Engineer: The target is a HEAT repeat domain-containing protein from a marine sediment metagenome: MAENKDVEGLIGVLIHNKNKHIVKRAIFALGEIKDKKAVEPLIEVGLKSGLITIRSAAIRALGDIGSNEAVKPLTMLMNDEKEKLNVREEISEVLGKIASEEVVTSLIAALG

The starting binder is a nanobody, numbered sequentially along its chain: QVQLVESGGGLVQAGGSLRLSCTASGRTSNILIVAWFRQAPGKERDRVSAILPAIGKAWYHDSVKGRFTISRDNAKNTVYLQMNSLKPEDTAVYYCAALHYEDDKSYDYSAYWGQGTQVTVSS

A model of the two together, with the target as the first chain:
């Protein structure tokens, strides 16, 4: 289940499948695998889903993967006053997990 | 555009305390991280502390852990650095810097810097 082929197939489900339960299961699996190839699709498709359950699943998966690439889009979503309060609180928890010492020092390095 | 203004520096005896402020103006909603740096004469600029203002998550360089505390007041667009148990080796110009993002898909951040505030710790 942890082969590159499995990750690509799960990303395909996230992008193309219209069944929310199948999509949610694919998102969960991507979070367990922790392959950074899933980060961009989770941001562009999962976080932007019209379905709260899919957005919440994507947020959790991004937290499990832990890539610094998720910090900006999660911060943007947390500051979006249109987003549900419980989702914004979940984002805050996940950002705390993602913002490890390594990620924070990488962001500090971008300052100089 | 983001402008940063530091304040709170000064002269203090060893063992004393100071609180620095970094107030942001302009497009402040898109600040991802605010960091404090310091530079002593003839030395390289050192990292001191940082905070992600959206969640309040803080980072400290080992040399200041337990003595310095970073915090934020988002209503005032201000980040604070509380400096306790100050030592002569903490003497430096302290700068705040902010990493700013655009509302787009790019990961091209802009760095903004204040002009600095002098901290002098006498023995």
């Amino acid at each position: 289940m942890a082969e590159n082929k499995d990750v690509e197939g799960l990303i395909g489900v996230l992008i193309h499948n219209k069944n929310k339960h199948i999509v949610k299961r694919a998102i969960f699996a991507l979070g367990e695998i922790k392959d950074k190839k899933a980060v961009e699709p989770l941001i562009e498709v999962g976080l932007k889903s019209g379905l709260i359950t899919i957005r919440s699943a994507a947020i959790r998966a991004l937290g499990d993967i832990g890539s610094n690439e998720a910090v900006k889009p999660l911060t943007m979503l947390m500051n979006d006053e249109k987003e549900k309060l419980n989702v914004r609180e979940e984002i805050s928890e996940v950002l705390g997990k993602i913002a490890s010492e390594e990620v924070v020092t990488s962001l500090i390095a971008a300052l100089g | 555009q983001v402008q940063l203004v530091e304040s709170g520096g000064g002269l203090v005896q060893a063992g004393g305390s100071l609180r620095l402020s970094c107030t942001a103006s302009g497009r402040t909603s898109n600040i991802l991280i605010v960091a404090w740096f310091r530079q002593a004469p003839g030395k390289e600029r050192d990292r001191v502390s940082a905070i992600l203002p959206a969640i309040g998550k803080a980072w400290y360089h080992d040399s200041v852990k337990g003595r310095f505390t970073i915090s934020r007041d988002n209503a005032k667009n201000t980040v604070y650095l509380q400096m306790n148990s100050l030592k002569p080796e903490d003497t430096a110009v302290y700068y705040c810097a902010a990493l700013h993002y655009e509302d787009d898909k790019s990961y091209d951040y802009s760095a903004y810097w204040g002009q600095g505030t002098q901290v002098t710790v006498s023995s």

Where do they meet?

Analyst: Mostly on target helices, at a hydrophobic stretch including Leu107, Ile108 and Leu111 and a charged area around Glu44 and Lys72. All structures and outcomes here are computer predictions, not measurements.

Engineer: In the binder's CDR3, what about arginine in place of Tyr101 and Ser106, and leucine in place of Asp103?

Analyst: They are predicted to destabilize the complex severely, leaving no reliable pose. Tyr101 and Ser106 both contact target Lys72, which may repel arginines.

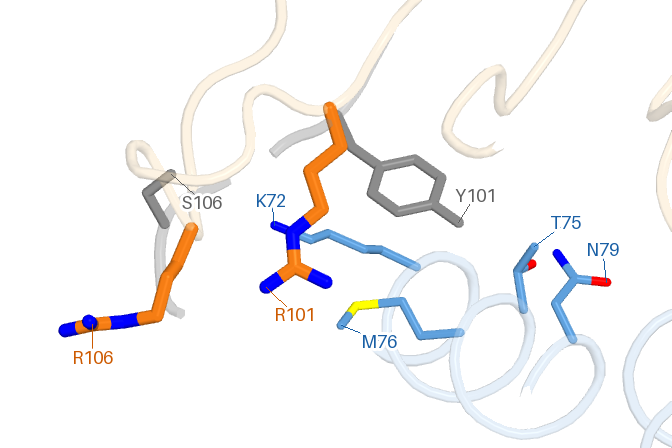
Arginines at 101 and 106 overlaid near Lys72 and Met76, with old side chains gray, new ones orange and target residues blue. Dashes in these pictures mark polar contacts in a single prediction; some don't hold up in repeat predictions, and the text doesn't count them.

Engineer: Valine in place of Leu52, glycine in place of Asp104 and histidine in place of Tyr107?

Analyst: These are expected to hurt. The salt bridge from Asp104 to target Lys72 disappears, as do Tyr107's contacts with target Glu69.

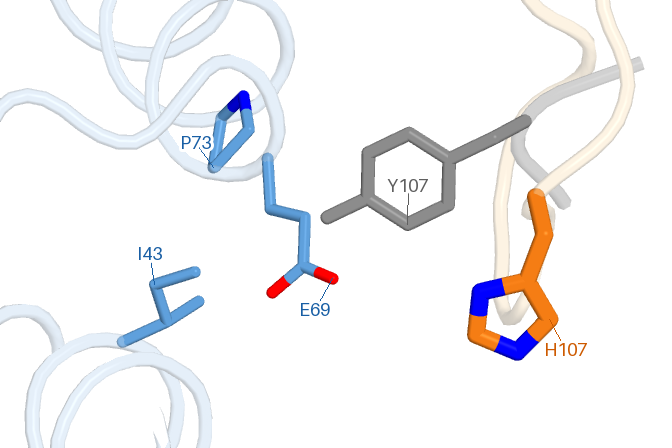
Histidine in place of Tyr107, near target Glu69 and Pro73.

Engineer: Methionine in place of Val34, phenylalanine in place of Tyr101 and tryptophan in place of Asp104?

Analyst: This design is predicted to stabilize the complex and becomes the current lead. Trp104 gives up the salt bridge but lies against target Glu40, Ile43, Glu44 and Pro73, hydrogen-bonding to Glu44. That broad coverage plausibly helps, though the substitutions come together. Phe101 keeps tyrosine's contacts, and Met34 makes no lasting ones.

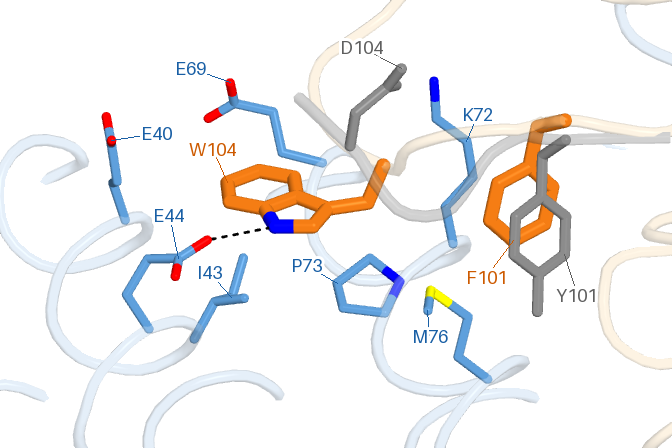
Trp104 and Phe101, overlaid with their predecessors, near target Glu44, Lys72 and Met76.

Engineer: Glycine in place of Ala54, phenylalanine in place of Leu99 and glutamate in place of Asp103?

Analyst: Expect these to hurt badly; no dependable pose emerges. Leu99 nestles against target Leu107, Ala110 and Leu111, where a ring may not fit.

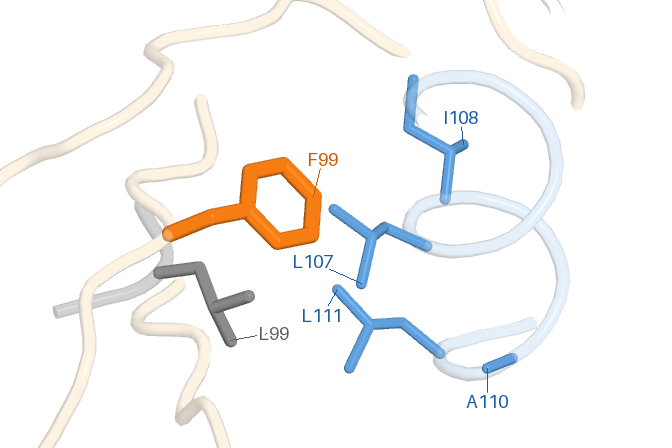
Phenylalanine in place of Leu99, near target Leu107 and Leu111.

Engineer: Leucine in place of Ser29 and phenylalanine in place of Ala111?

Analyst: Strong destabilization is predicted, with placement uncertain. Ser29's backbone bonds to target Asn79 and Ala111 grazes target Leu111; either spot may lack room.

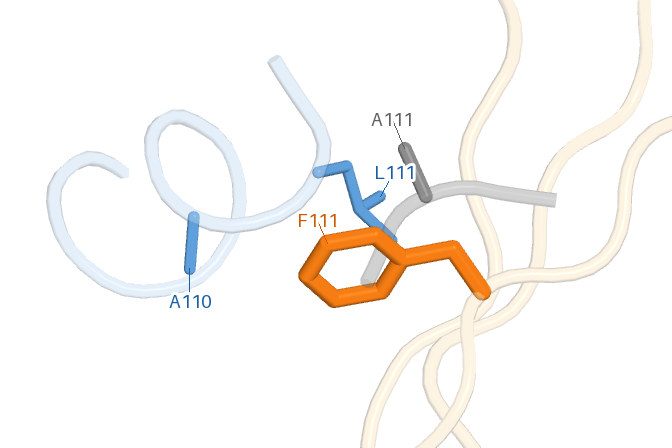
Phenylalanine in place of Ala111, near target Ala110 and Leu111.

Engineer: Alanine in place of Phe101 and tryptophan in place of Tyr109?

Analyst: The pair is expected to hurt greatly, although Trp109 gains target Leu107 and Ala110. Ala101 still reaches target Lys72 and Met76, but presumably covers them poorly.

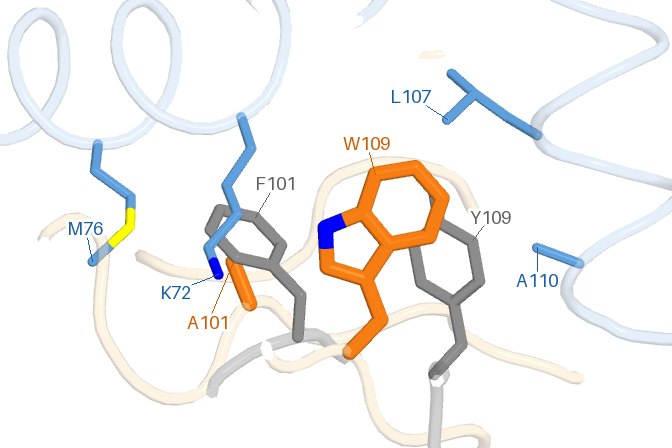
Ala101 and Trp109 near target Lys72, Met76 and Leu107.

Engineer: Tyrosine in place of Ser106 and asparagine in place of Tyr109?

Analyst: These are expected to help, and join the earlier retained substitutions in the current lead. Asn109 hydrogen-bonds to target Lys72 where tyrosine only rested against it, and an amide oxygen suits lysine's charged tip. Tyr106 loses serine's backbone bond to that lysine, while Trp104 trades its own for packing.

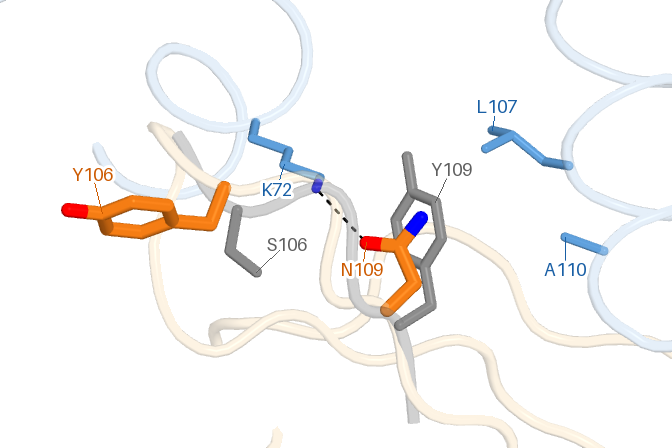
Tyr106 and Asn109 near target Lys72.

Engineer: Tyrosine in place of Ala50, histidine in place of Phe101 and glutamine in place of Lys105?

Analyst: Predictions have them sharply destabilizing the complex, with no credible pose. Tyrosine may crowd target Ile108, histidine is more polar against target Met76, and glutamine removes a positive charge beside target Glu44.

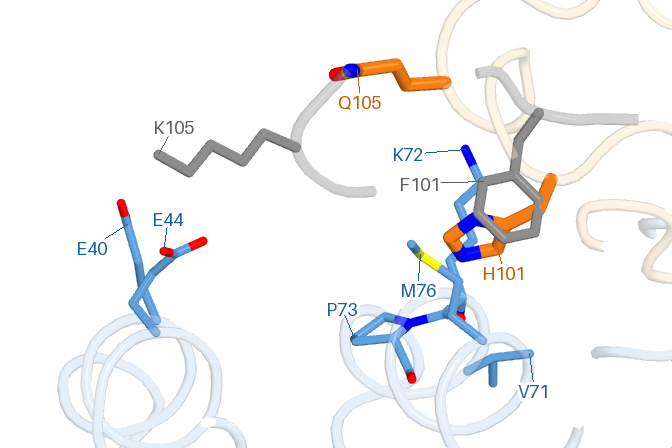
His101 and Gln105 overlaid near target Glu44, Lys72 and Met76.

Engineer: Phenylalanine in place of Leu99, isoleucine in place of Phe101 and aspartate in place of Asn109?

Analyst: They are expected to hurt heavily, and the pose is unresolved. Aspartate could in principle pair with target Lys72, but reshaping the neighboring hydrophobic contacts may outweigh that.

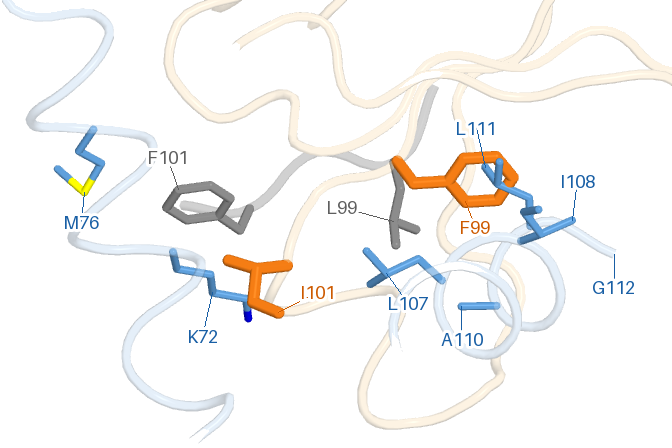
Phe99 and Ile101 overlaid near target Met76, Leu107 and Leu111.

Engineer: Aspartate in place of Trp104 and serine in place of Tyr106?

Analyst: These reversions are predicted to destabilize the complex greatly. Ser106 regains its backbone bond to target Lys72, but Asp104 holds nothing steadily, leaving tryptophan's patch uncovered.

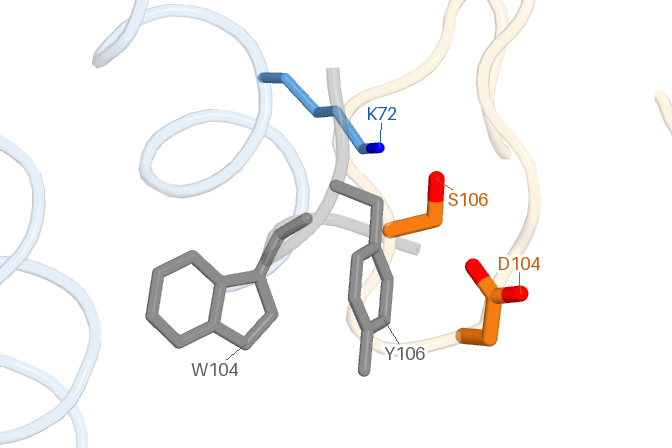
Asp104 and Ser106, overlaid with their predecessors, near target Lys72.

Engineer: Aspartate in place of Trp104 with serine in place of Tyr107?

Analyst: That is expected to hurt. Tyr106 settles against target Lys72 and Pro73, perhaps partly compensating, but Asp104 again finds no partner. The shared loss suggests tryptophan matters.

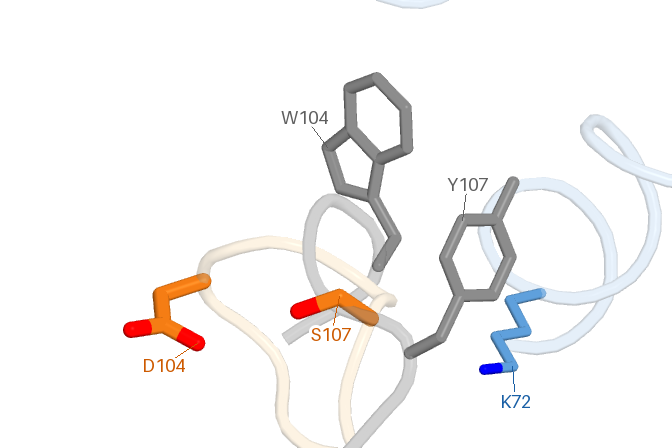
Asp104 and Ser107, overlaid with their predecessors, near target Lys72.

Engineer: Valine in place of Ile33, serine in place of Ala54 and tyrosine in place of Ile55?

Analyst: A large destabilization is predicted. In CDR2, Tyr55 leaves target Ser92 for Ala99, and binder Lys57 loses its hydrogen bonds to the backbone of target Gly96 and Ala99. The ring may displace it.

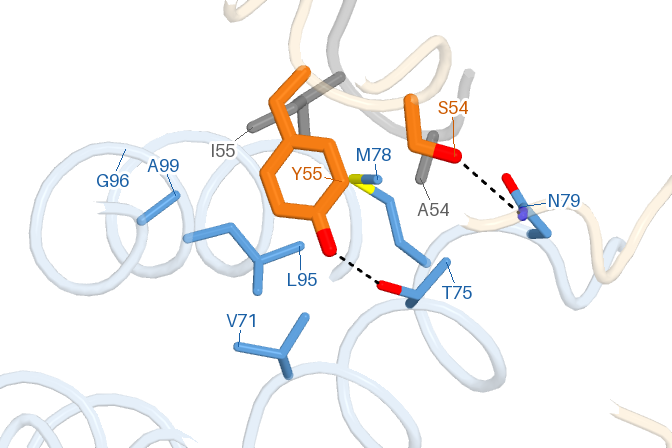
Ser54 and Tyr55 near target Met78, Leu95 and Ala99.

Engineer: Tyrosine in place of Asn30 and phenylalanine in place of Ala98?

Analyst: Predicted stability is essentially unchanged, so the current lead stays. Tyr30 gains packing against target Met76 and Asn79, but binder Ser29 loses its bond to Asn79, possibly cancelling the benefit.

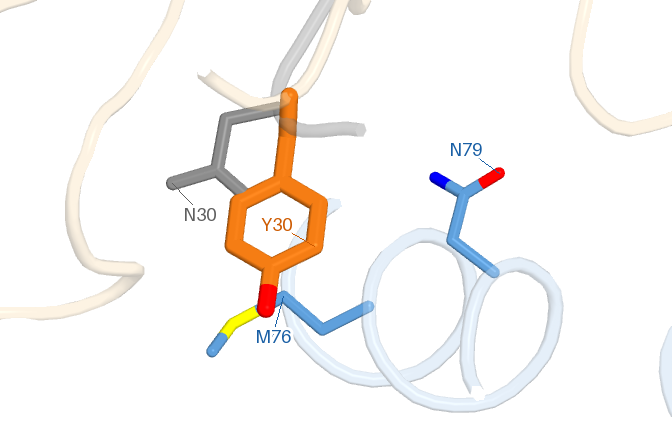
Tyrosine in place of Asn30, near target Met76 and Asn79.

Engineer: Threonine in place of Ile33, leucine in place of Ala97 and glycine in place of Tyr107?

Analyst: These are expected to hurt substantially. The binder shifts, with position 33 losing target Leu107 and position 97 losing target Leu111. Threonine may be too polar there, or leucine too large.

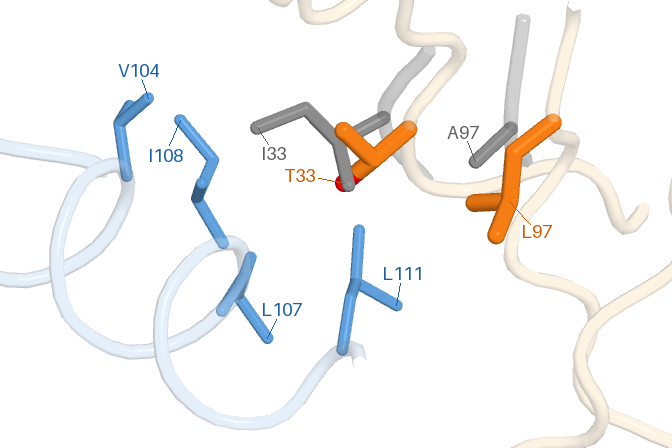
Thr33 and Leu97 near target Leu107 and Leu111.

Engineer: Aspartate in place of His100, threonine in place of Trp104 and valine in place of Ala111?

Analyst: The complex is predicted to be greatly destabilized, without a trustworthy pose. Threonine probably cannot span target Glu40 to Pro73 as tryptophan does.

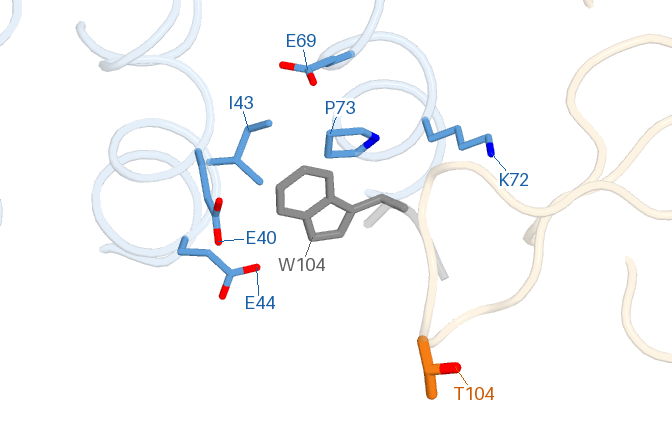
Threonine in place of Trp104, overlaid near target Glu40, Glu44 and Pro73.

Engineer: Glycine in place of Asn30 and tyrosine in place of Ile55?

Analyst: Expect them to hurt a great deal. The binder slides, and Tyr55 abandons target Ser92 and Leu95 for Gly96 and Lys97, again suggesting a poor fit for the ring.

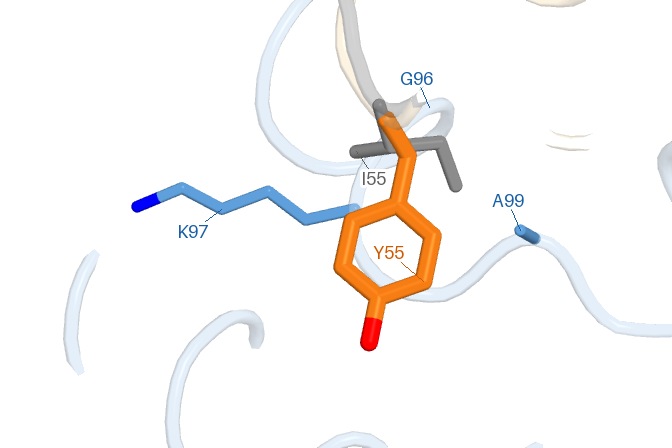
Tyr55, overlaid with the old isoleucine, near target Gly96 and Lys97.

Engineer: Lysine in place of Ile33 and tyrosine in place of Leu99?

Analyst: Both together are predicted to destabilize the complex severely, with no convincing pose. The original side chains meet target Leu107, a hydrophobic surface that probably tolerates charge or extra bulk poorly.

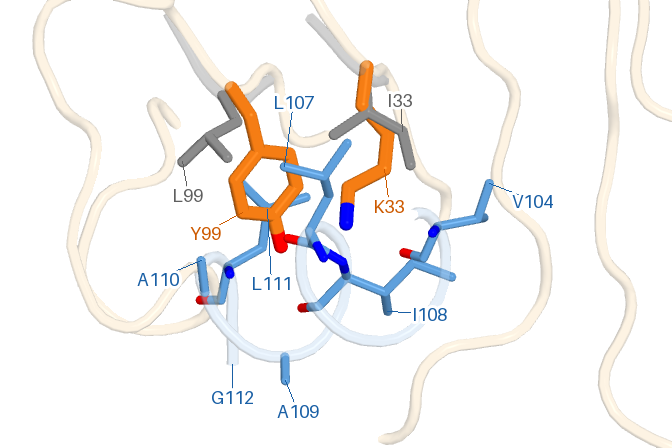
Lys33 and Tyr99 overlaid near target Leu107 and Leu111.

Engineer: Glutamine in place of Leu32 and leucine in place of Ala54?

Analyst: They are expected to hurt badly, and placement becomes unreliable. Glutamine brings polarity to Leu32's contact with target Leu107, while leucine may crowd target Thr75 and Met78.

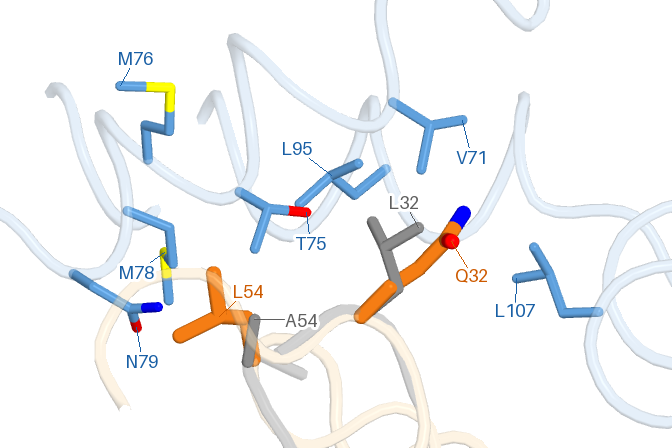
Gln32 and Leu54 overlaid near target Thr75, Met78 and Leu107.

Engineer: Valine in place of Ala35, methionine in place of Ile55 and arginine in place of Lys105?

Analyst: The prediction is strong destabilization. Val35 gains packing on target Ile108 and Leu111, and Arg105 forms salt bridges with target Glu40 and Glu44. However, Met55 loses target Ser92, and binder Lys57 loses target Gly96. The contacts don't fully explain so large a drop.

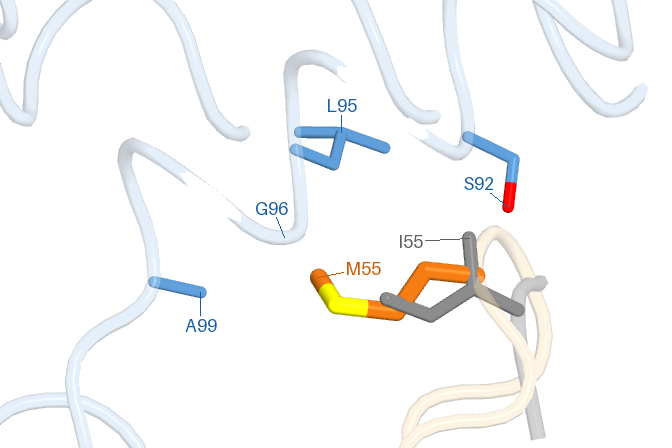
Methionine in place of Ile55, near target Ser92, Leu95 and Gly96.

Engineer: Which design comes out best overall?

Analyst: The one carrying Met34, Phe101, Trp104, Tyr106 and Asn109, predicted with a confident interface to form a much more stable complex than the starting binder: QVQLVESGGGLVQAGGSLRLSCTASGRTSNILIMAWFRQAPGKERDRVSAILPAIGKAWYHDSVKGRFTISRDNAKNTVYLQMNSLKPEDTAVYYCAALHFEDWKYYDNSAYWGQGTQVTVSS

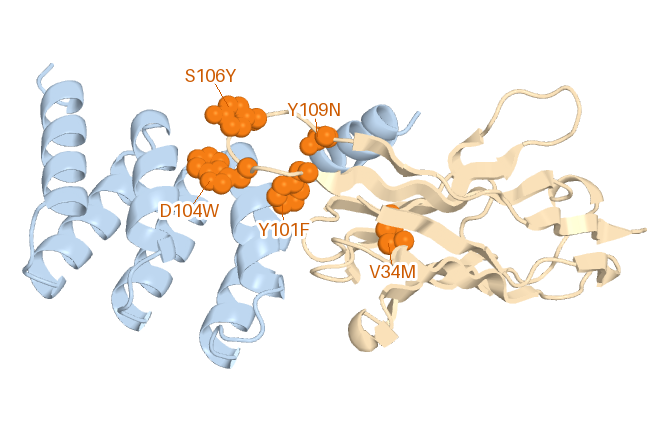
The final complex, target pale blue and binder pale orange, with changed side chains as orange spheres.

Engineer: What does this target want from a binder?

Analyst: The predictions favor tryptophan at binder position 104, covering target Glu40, Ile43, Glu44 and Pro73, with Lys105 alongside. Around target Lys72 and Met76, they favor an aromatic ring at 101 and, together with Tyr106, a hydrogen-bonding asparagine at 109.

For the target's hydrophobic stretch from Leu107 to Leu111, they favor keeping the binder's aliphatic Leu32, Ile33 and Leu99, small Ala50 and Ala97, and aromatic Phe37 and Trp59. Binder Ile55 suits target Ser92 and Leu95, with Lys57 bonding to the nearby target backbone.

They disfavor rings at binder positions 55 and 99, polar side chains at 32 and 33, and small ones at 104. Because substitutions come in groups, each single-position preference remains an inference.